The target was a bacterial protein of the metallopeptidase family, or possibly one domain of it.

Target sequence: MVNLSQKEFDRMVHLAIRRIPEAIRKQLHNIIITVQRRPSRKLLAELDLPADEPLLGIFQGTPLTERSATVPPLYPDTIFLFQEPLEAMCANLEELQLEIEITVVHEVAHYLGMGEAELAALGYE

The site combined an acidic, partly hydrophobic loop around D48 to L56 with a helical surface bearing M89, E99, I102 and H106. The binder was a nanobody, numbered here sequentially along its chain.

Starting sequence: QVQLQESGGGLVQPGGSLRLSCAASGSGIGLFSAGWYRQPPGKQREWVATITVLHGTAYADSVKGRFAISRDNAKNTVYLQMNDLKPEDTAVYYCNAHLFPPSSWGQGTQVTVSS

Folding the sequences together gives this model.
């Protein structure tokens, strides 16, 4: 079972982000990436998910299609990564790095409205 | 938008097996983690199993060793193989994927385990 300190996990996140293709990675300078130990019960309830759901990550913020030119967003766009579920789904550090990479790519796709074909062209199928 | 449809439920005797299917239309299911959930009679919906994009799996304690989640991205389908079924497994079973935006729940598929 993978079990990293918070500092070690944060470093793994940075390594995973560097593997993301530039076309996607450039979007991350506008997005905060933050790590929490596990998803809160409040978040899971807001998503209509059971309290024991092993949620790996989630995007919170204002999608690009809902932005106003004259009213700034109330909160910065943020990708949350949940350390405990991510570690539990992985057998080793190589798998963890890749799972983090894919989770971040997934949440960026949400932010951009990317479809399957665009992700497949970048190597995420 | 991805739309999900559950199937494969039915009436089965204790100890029996069923395989549930979750067919996705629209986007490919291979882009998303997917899960199975169930709502027993008179109880809240509970998590059963999850499969990640990289085929990592996790199971609720009550079903470990008896249920297996799998995915076939070519068929755009997620499966739940249920073995050694018990009366406690009686529920409406739902699938869900962590879609963008998050999907709503479908009607589910009824599984009834009784002698």
């Amino acid at each position: 079972m993978v079990n990293l300190s918070q500092k070690e996990f944060d470093r793994m996140v940075h390594l995973a982000i560097r593997r993301i293709p530039e076309a996607i990675r450039k979007q991350l300078h506008n997005i905060i990436i933050t790590v929490q130990r596990r998803p809160s019960r409040k978040l899971l309830a807001e998503l209509d998910l059971p309290a024991d759901e092993p949620l790996l990550g989630i995007f919170q913020g204002t999608p690009l299609t809902e932005r106003s030119a004259t009213v700034p967003p109330l909160y910065p766009d943020t990708i949350f990564l949940f350390q405990e579920p991510l570690e539990a789904m992985c057998a080793n550090l190589e798998e963890l790095q890749l799972e983090i990479e894919i989770t971040v790519v997934h949440e960026v796709a949400h932010y951009l409205g990317m479809g399957e074909a665009e992700l497949a062209a970048l190597g995420y199928e | 938008q991805v739309q999900l449809q559950e199937s494969g439920g039915g009436l089965v005797q204790p100890g029996g097996s069923l395989r549930l299917s979750c067919a996705a239309s629209g986007s490919g299911i291979g882009l998303f983690s997917a899960g199975w959930y169930r709502q027993p009679p008179g109880k809240q919906r509970e998590w059963v199993a999850t499969i990640t994009v990289l085929h990592g799996t996790a199971y609720a304690d009550s079903v470990k060793g008896r249920f297996a989640i799998s995915r076939d991205n070519a068929k755009n389908t997620v499966y739940l193989q249920m073995n050694d079924l018990k009366p406690e497994d009686t529920a409406v079973y739902y699938c869900n994927a962590h879609l963008f935006p998050p999907s709503s729940w479908g009607q589910g598929t009824q599984v009834t385990v009784s002698s």

All structures and effects on binding came from computation, so they are plausible estimates rather than measurements.

## Candidate 1: F100->E

Relative to the starting design, F100->E in CDR3 left the predicted association about the same. The phenylalanine had rested against target H110, whereas glutamate found no steady partner. Binder P101 gained contacts with target L47 and I58, perhaps compensating. The starting design remained the current lead.

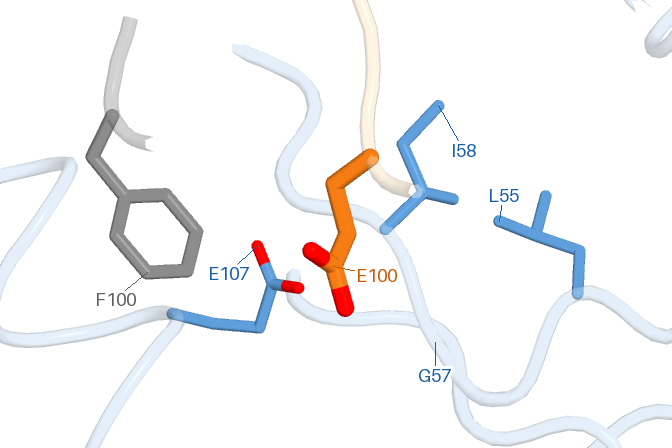
F100->E near target L55, I58 and E107, with the old binder laid onto the new pose, the old side chain gray, the new orange and target residues blue. Each close-up shows one of several predicted models, with close polar atoms joined by dashes; the text counts only contacts that most of the models share.

## Candidate 2: T52->Y/H98->A

The T52->Y/H98->A variant's predicted affinity sank far below the current lead's. T52 in CDR2 had lain against target M89 and E99, and H98 in CDR3 against target L55. The altered binder could not be placed reliably, and neither change could be blamed alone.

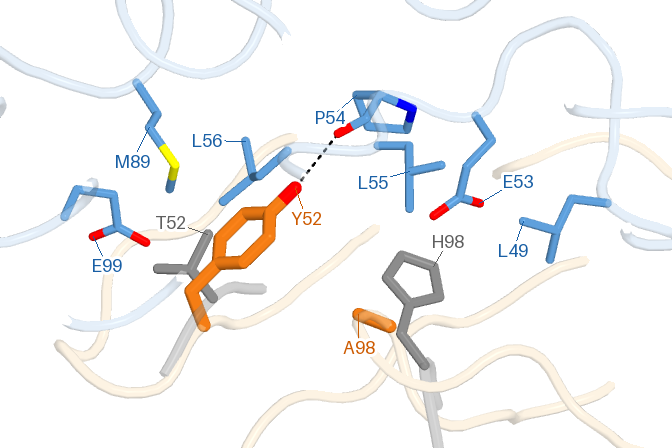
T52->Y/H98->A with target L55, M89 and E99.

## Candidate 3: G56->W

With G56->W in CDR2, computed affinity decreased. Glycine had only grazed target M89, while tryptophan reached target C90 and E95. Elsewhere, binder G28 lost its backbone hydrogen bond to target E116, suggesting that accommodating the large ring shifted the binder.

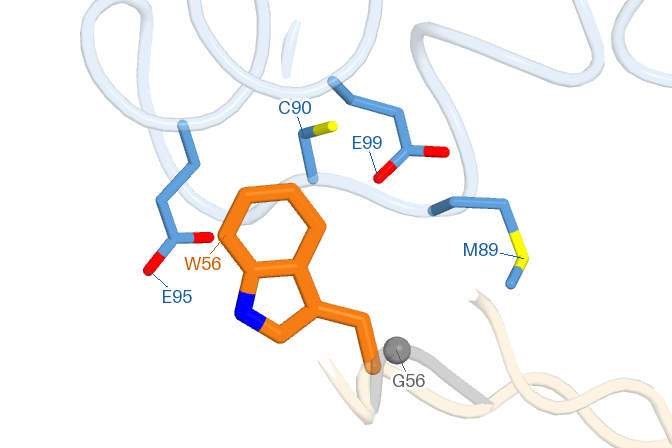
G56->W with target M89, C90 and E95.

## Candidate 4: G30->S/F32->L

Relative to the current lead, G30->S/F32->L in CDR1 scarcely altered the modelled association and was set aside. Serine, like glycine, stayed at the fringe near target E125, and leucine took over the ring's contact with target H106. Binder F100 gained contacts with target I58, F59 and H110, while binder L31 left target E116.

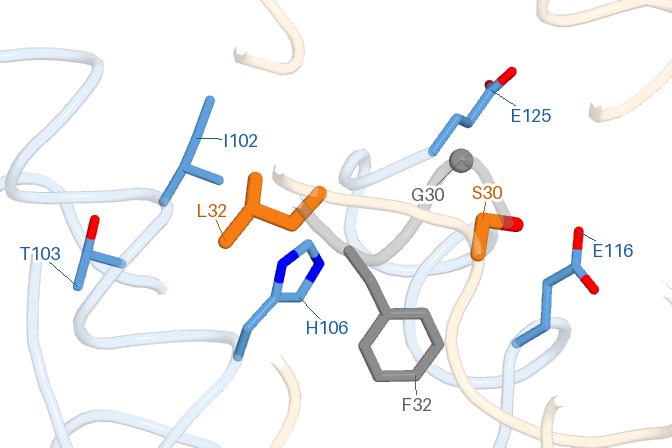
G30->S/F32->L with target H106, E116 and E125.

## Candidate 5: F32->Y

The F32->Y variant's expected affinity stayed roughly level with the current lead's. Phenylalanine had pressed against target H106, which tyrosine merely brushed, so close packing there seemed dispensable.

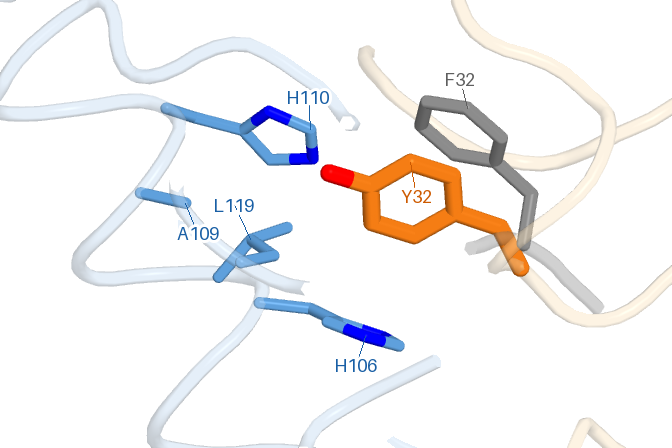
F32->Y with target H106, H110 and L119.

## Candidate 6: A58->F

With A58->F in CDR2, predicted affinity decreased sharply. Alanine had sat against target M89, and with phenylalanine no dependable binding arrangement emerged. The rigid ring may have been too large for the space.

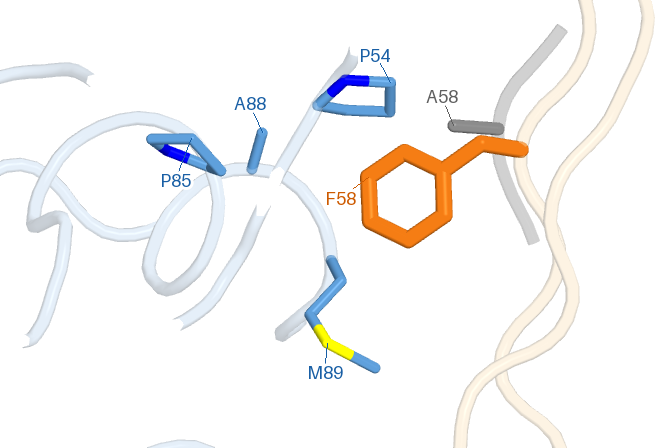
A58->F with target P54, A88 and M89.

## Candidate 7: G28->S

Compared with the current lead, G28->S in CDR1 left the computed association essentially unchanged. Serine kept the backbone hydrogen bond to target E116 and added some packing against it, to no evident advantage.

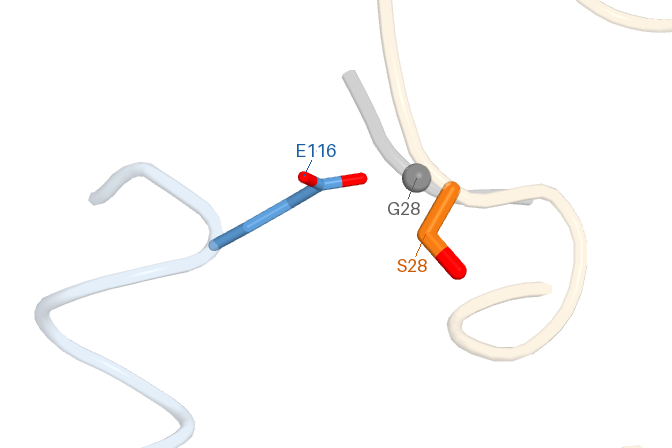
G28->S with target E116.

## Candidate 8: S33->V

The S33->V variant's predicted affinity rose, making it the current lead. Both side chains at this CDR1 position only skimmed target L56. Binder I29 now met target L119 and binder T50 met target P54, while CDR1 lost backbone hydrogen bonds to target E116 and H106. Valine may have reshaped the loop, but its own contacts did not explain the gain.

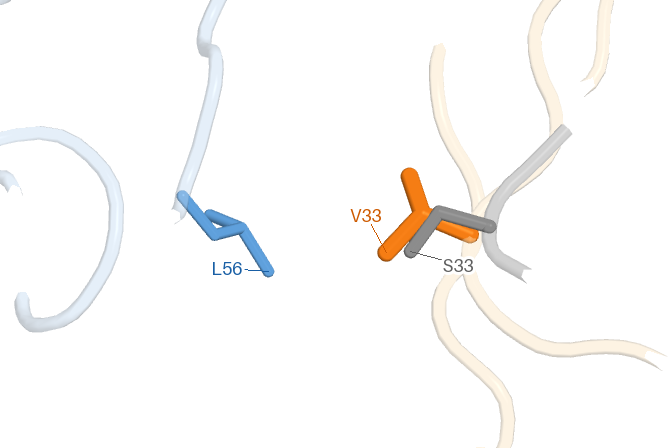
S33->V with target L56.

## Candidate 9: T57->K

With T57->K in CDR2, modelled affinity roughly matched that of the current lead, which was retained. Lysine, like threonine, hardly reached target M89. A new contact between binder W105 and target L49 brought no clear benefit.

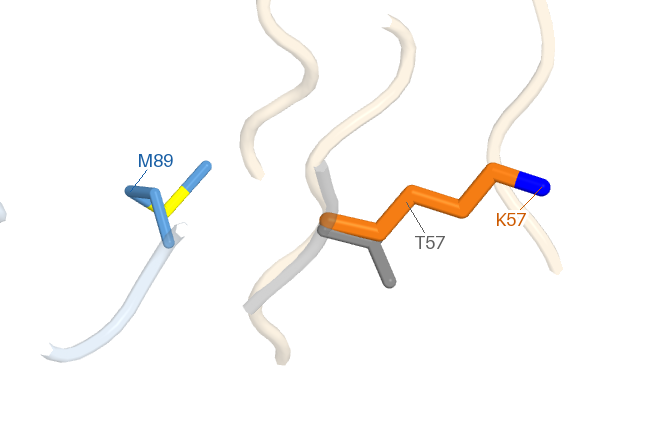
T57->K with target M89.

## Candidate 10: F32->W

Relative to the current lead, F32->W made little difference to the predicted association. Tryptophan kept the contact with target H106 and spread onto target I102, L119, Y124 and E125. Covering more surface was evidently not enough, and phenylalanine stayed.

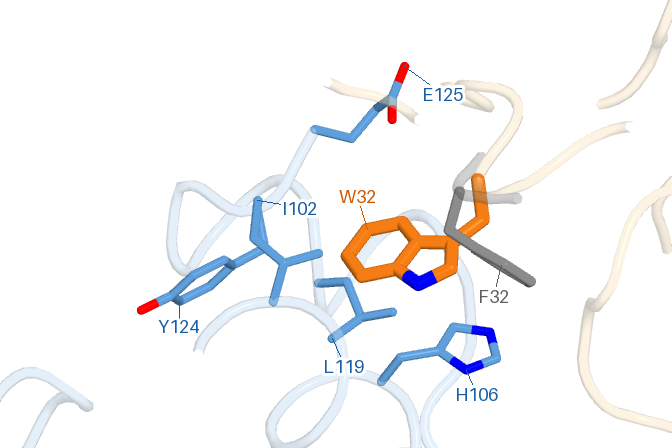
F32->W with target I102, H106, L119, Y124 and E125.

## Candidate 11: T52->I

The T52->I variant's computed affinity fell far below the current lead's. Isoleucine still lay against target M89 and E99 but could not supply threonine's hydrogen bond to E99, and binder T50 lost contact with target P54. Covering a carboxylate while removing its hydroxyl partner was probably costly.

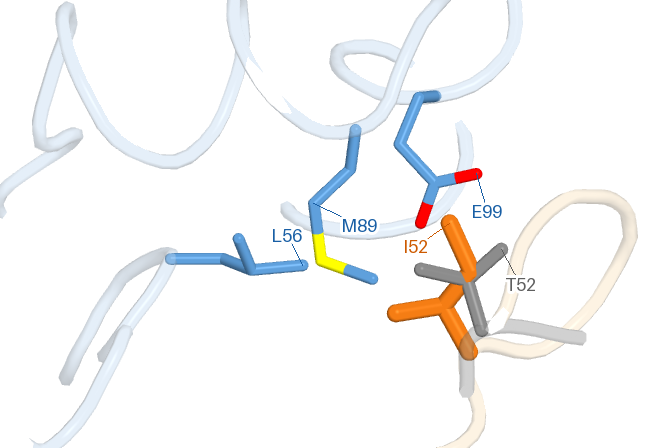
T52->I with target L56, M89 and E99.

## Candidate 12: G28->V/G30->F

With G28->V/G30->F, expected affinity decreased. Both glycines had lightly touched target E116. Valine did no more, and phenylalanine found no lasting contact. CDR1 may have lost useful backbone freedom, though the contacts offered no clear cause.

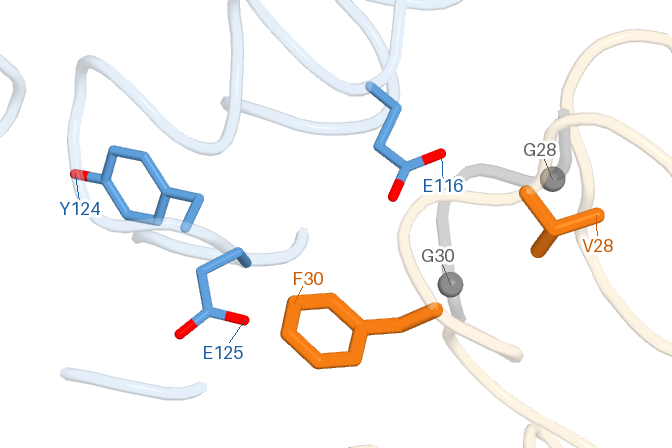
G28->V/G30->F with target E116, Y124 and E125.

## Candidate 13: T57->D

Relative to the current lead, T57->D weakened the modelled association. Contact with target M89 was marginal before and after. Since lysine had been tolerated here, repulsion between aspartate and the acidic target was a plausible cause.

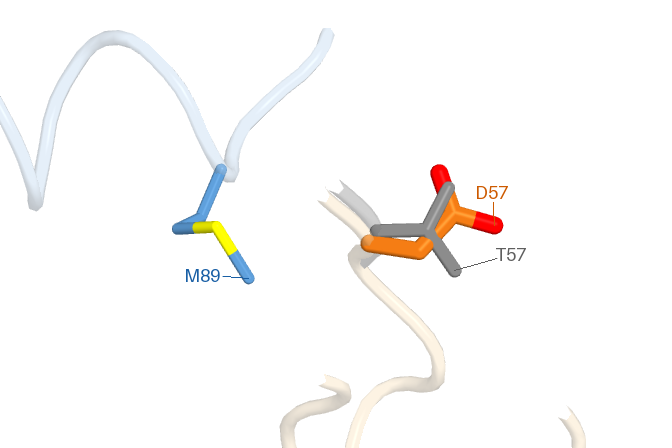
T57->D with target M89.

## Candidate 14: A58->L

The A58->L variant's predicted affinity climbed above the current lead's, and the change was carried forward alongside S33->V. Leucine extended alanine's contact with target M89 to target P54 and A88, bridging loop and helix. Binder W47 gained a backbone hydrogen bond to target D52, although the contacts acquired by binder I29 and T50 disappeared. Leucine probably filled a hydrophobic space that could not accommodate phenylalanine.

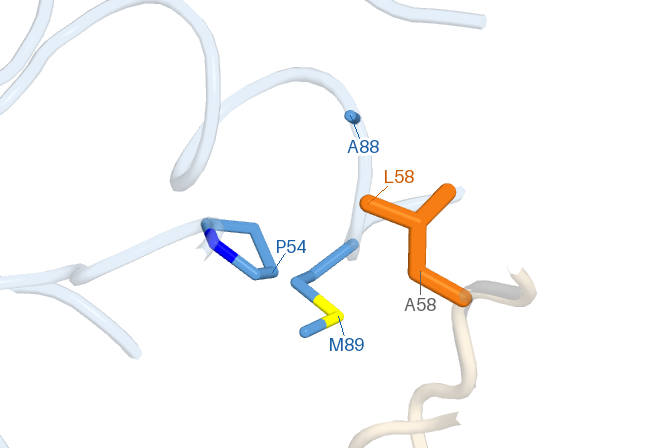
A58->L with target P54, A88 and M89.

## Candidate 15: T52->Y/L54->K

With T52->Y/L54->K in CDR2, computed affinity decreased. Tyrosine touched target L56 and M89 and hydrogen-bonded to the backbone of target P54, but gave up target E99. Leucine had covered target L98, E99 and I102, of which lysine kept only I102. Either the lost threonine or the reduced hydrophobic packing could have been responsible.

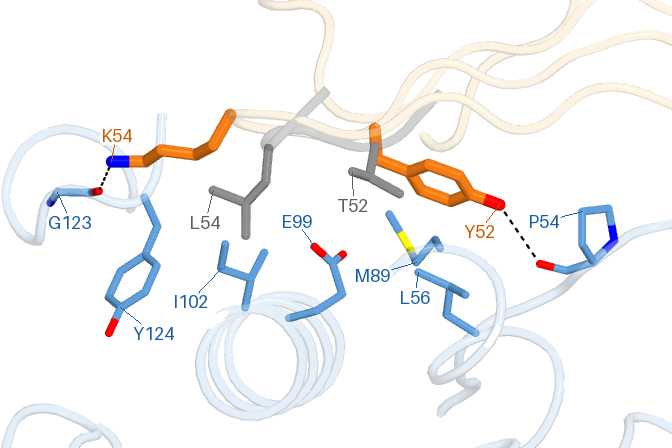
T52->Y/L54->K with target P54, M89, E99 and I102.

## Candidate 16: F100->E/P101->S

Relative to the current lead, F100->E/P101->S in CDR3 strengthened the predicted association and was kept. Glutamate surrendered the ring's contacts with target P63 and H110, while serine brushed target L47 where proline had lacked a steady partner. Binder T52 regained its hydrogen bond to target E99, binder V53 met target I102, and binder H98 met target L49, though binder W47 left target P50. The pair may have let the binder settle differently. F100->E alone had been neutral in the starting design, but P101->S was never tested separately.

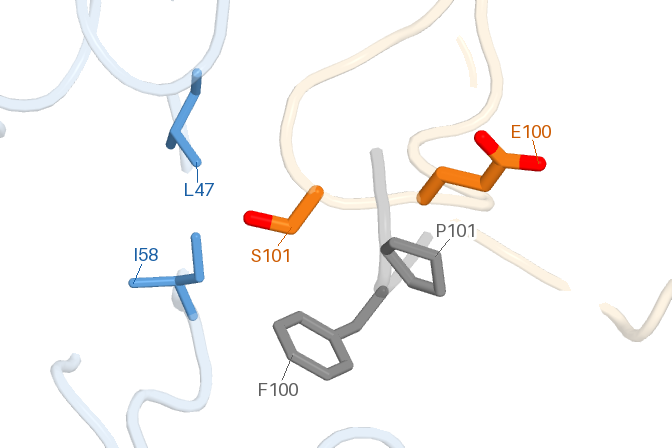
F100->E/P101->S near target L47 and I58, with the old binder laid onto the new pose.

## The resulting design

Candidate 16, carrying S33->V/A58->L/F100->E/P101->S, was the best overall. Its interface was modelled with confidence, and its predicted binding was far better than the starting design's.

Final sequence: QVQLQESGGGLVQPGGSLRLSCAASGSGIGLFVAGWYRQPPGKQREWVATITVLHGTLYADSVKGRFAISRDNAKNTVYLQMNDLKPEDTAVYYCNAHLESPSSWGQGTQVTVSS

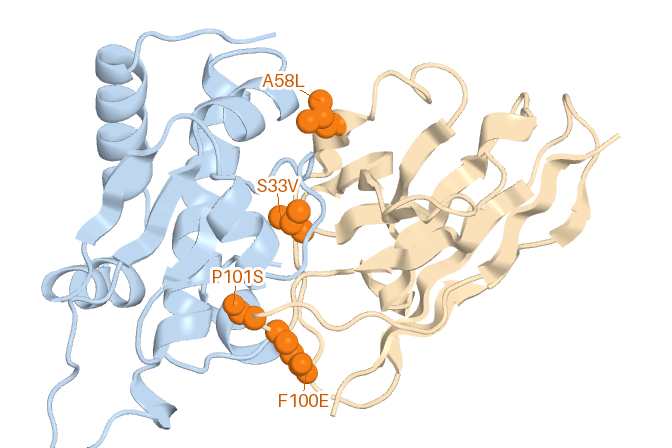
The final complex, with the target pale blue, the binder pale orange and side chains differing from the start as orange spheres.

The predictions favored a binder that held both the target's loop and its helices. On the loop, binder Y37 and H98 hydrogen-bonded to target E53, binder W47 and W105 engaged target D52 and D48 respectively, and binder S103 bonded to the backbone of target L47. None of these was varied alone. On the helices, the favored binder residues were a small hydroxyl-bearing side chain at 52 for target E99, aliphatic ones at 53 and 54 against target I102, and leucine at 58 between target P54 and M89. Valine at binder position 33 and the E100/S101 pair helped despite little direct contact.

The predictions argued against replacing binder T52, placing large rings at 56 or 58, putting an acid at 57, or making both 28 and 30 bulky. Extra contact at binder position 32 earned no clear reward, whereas a close match of size and polarity in CDR2 did.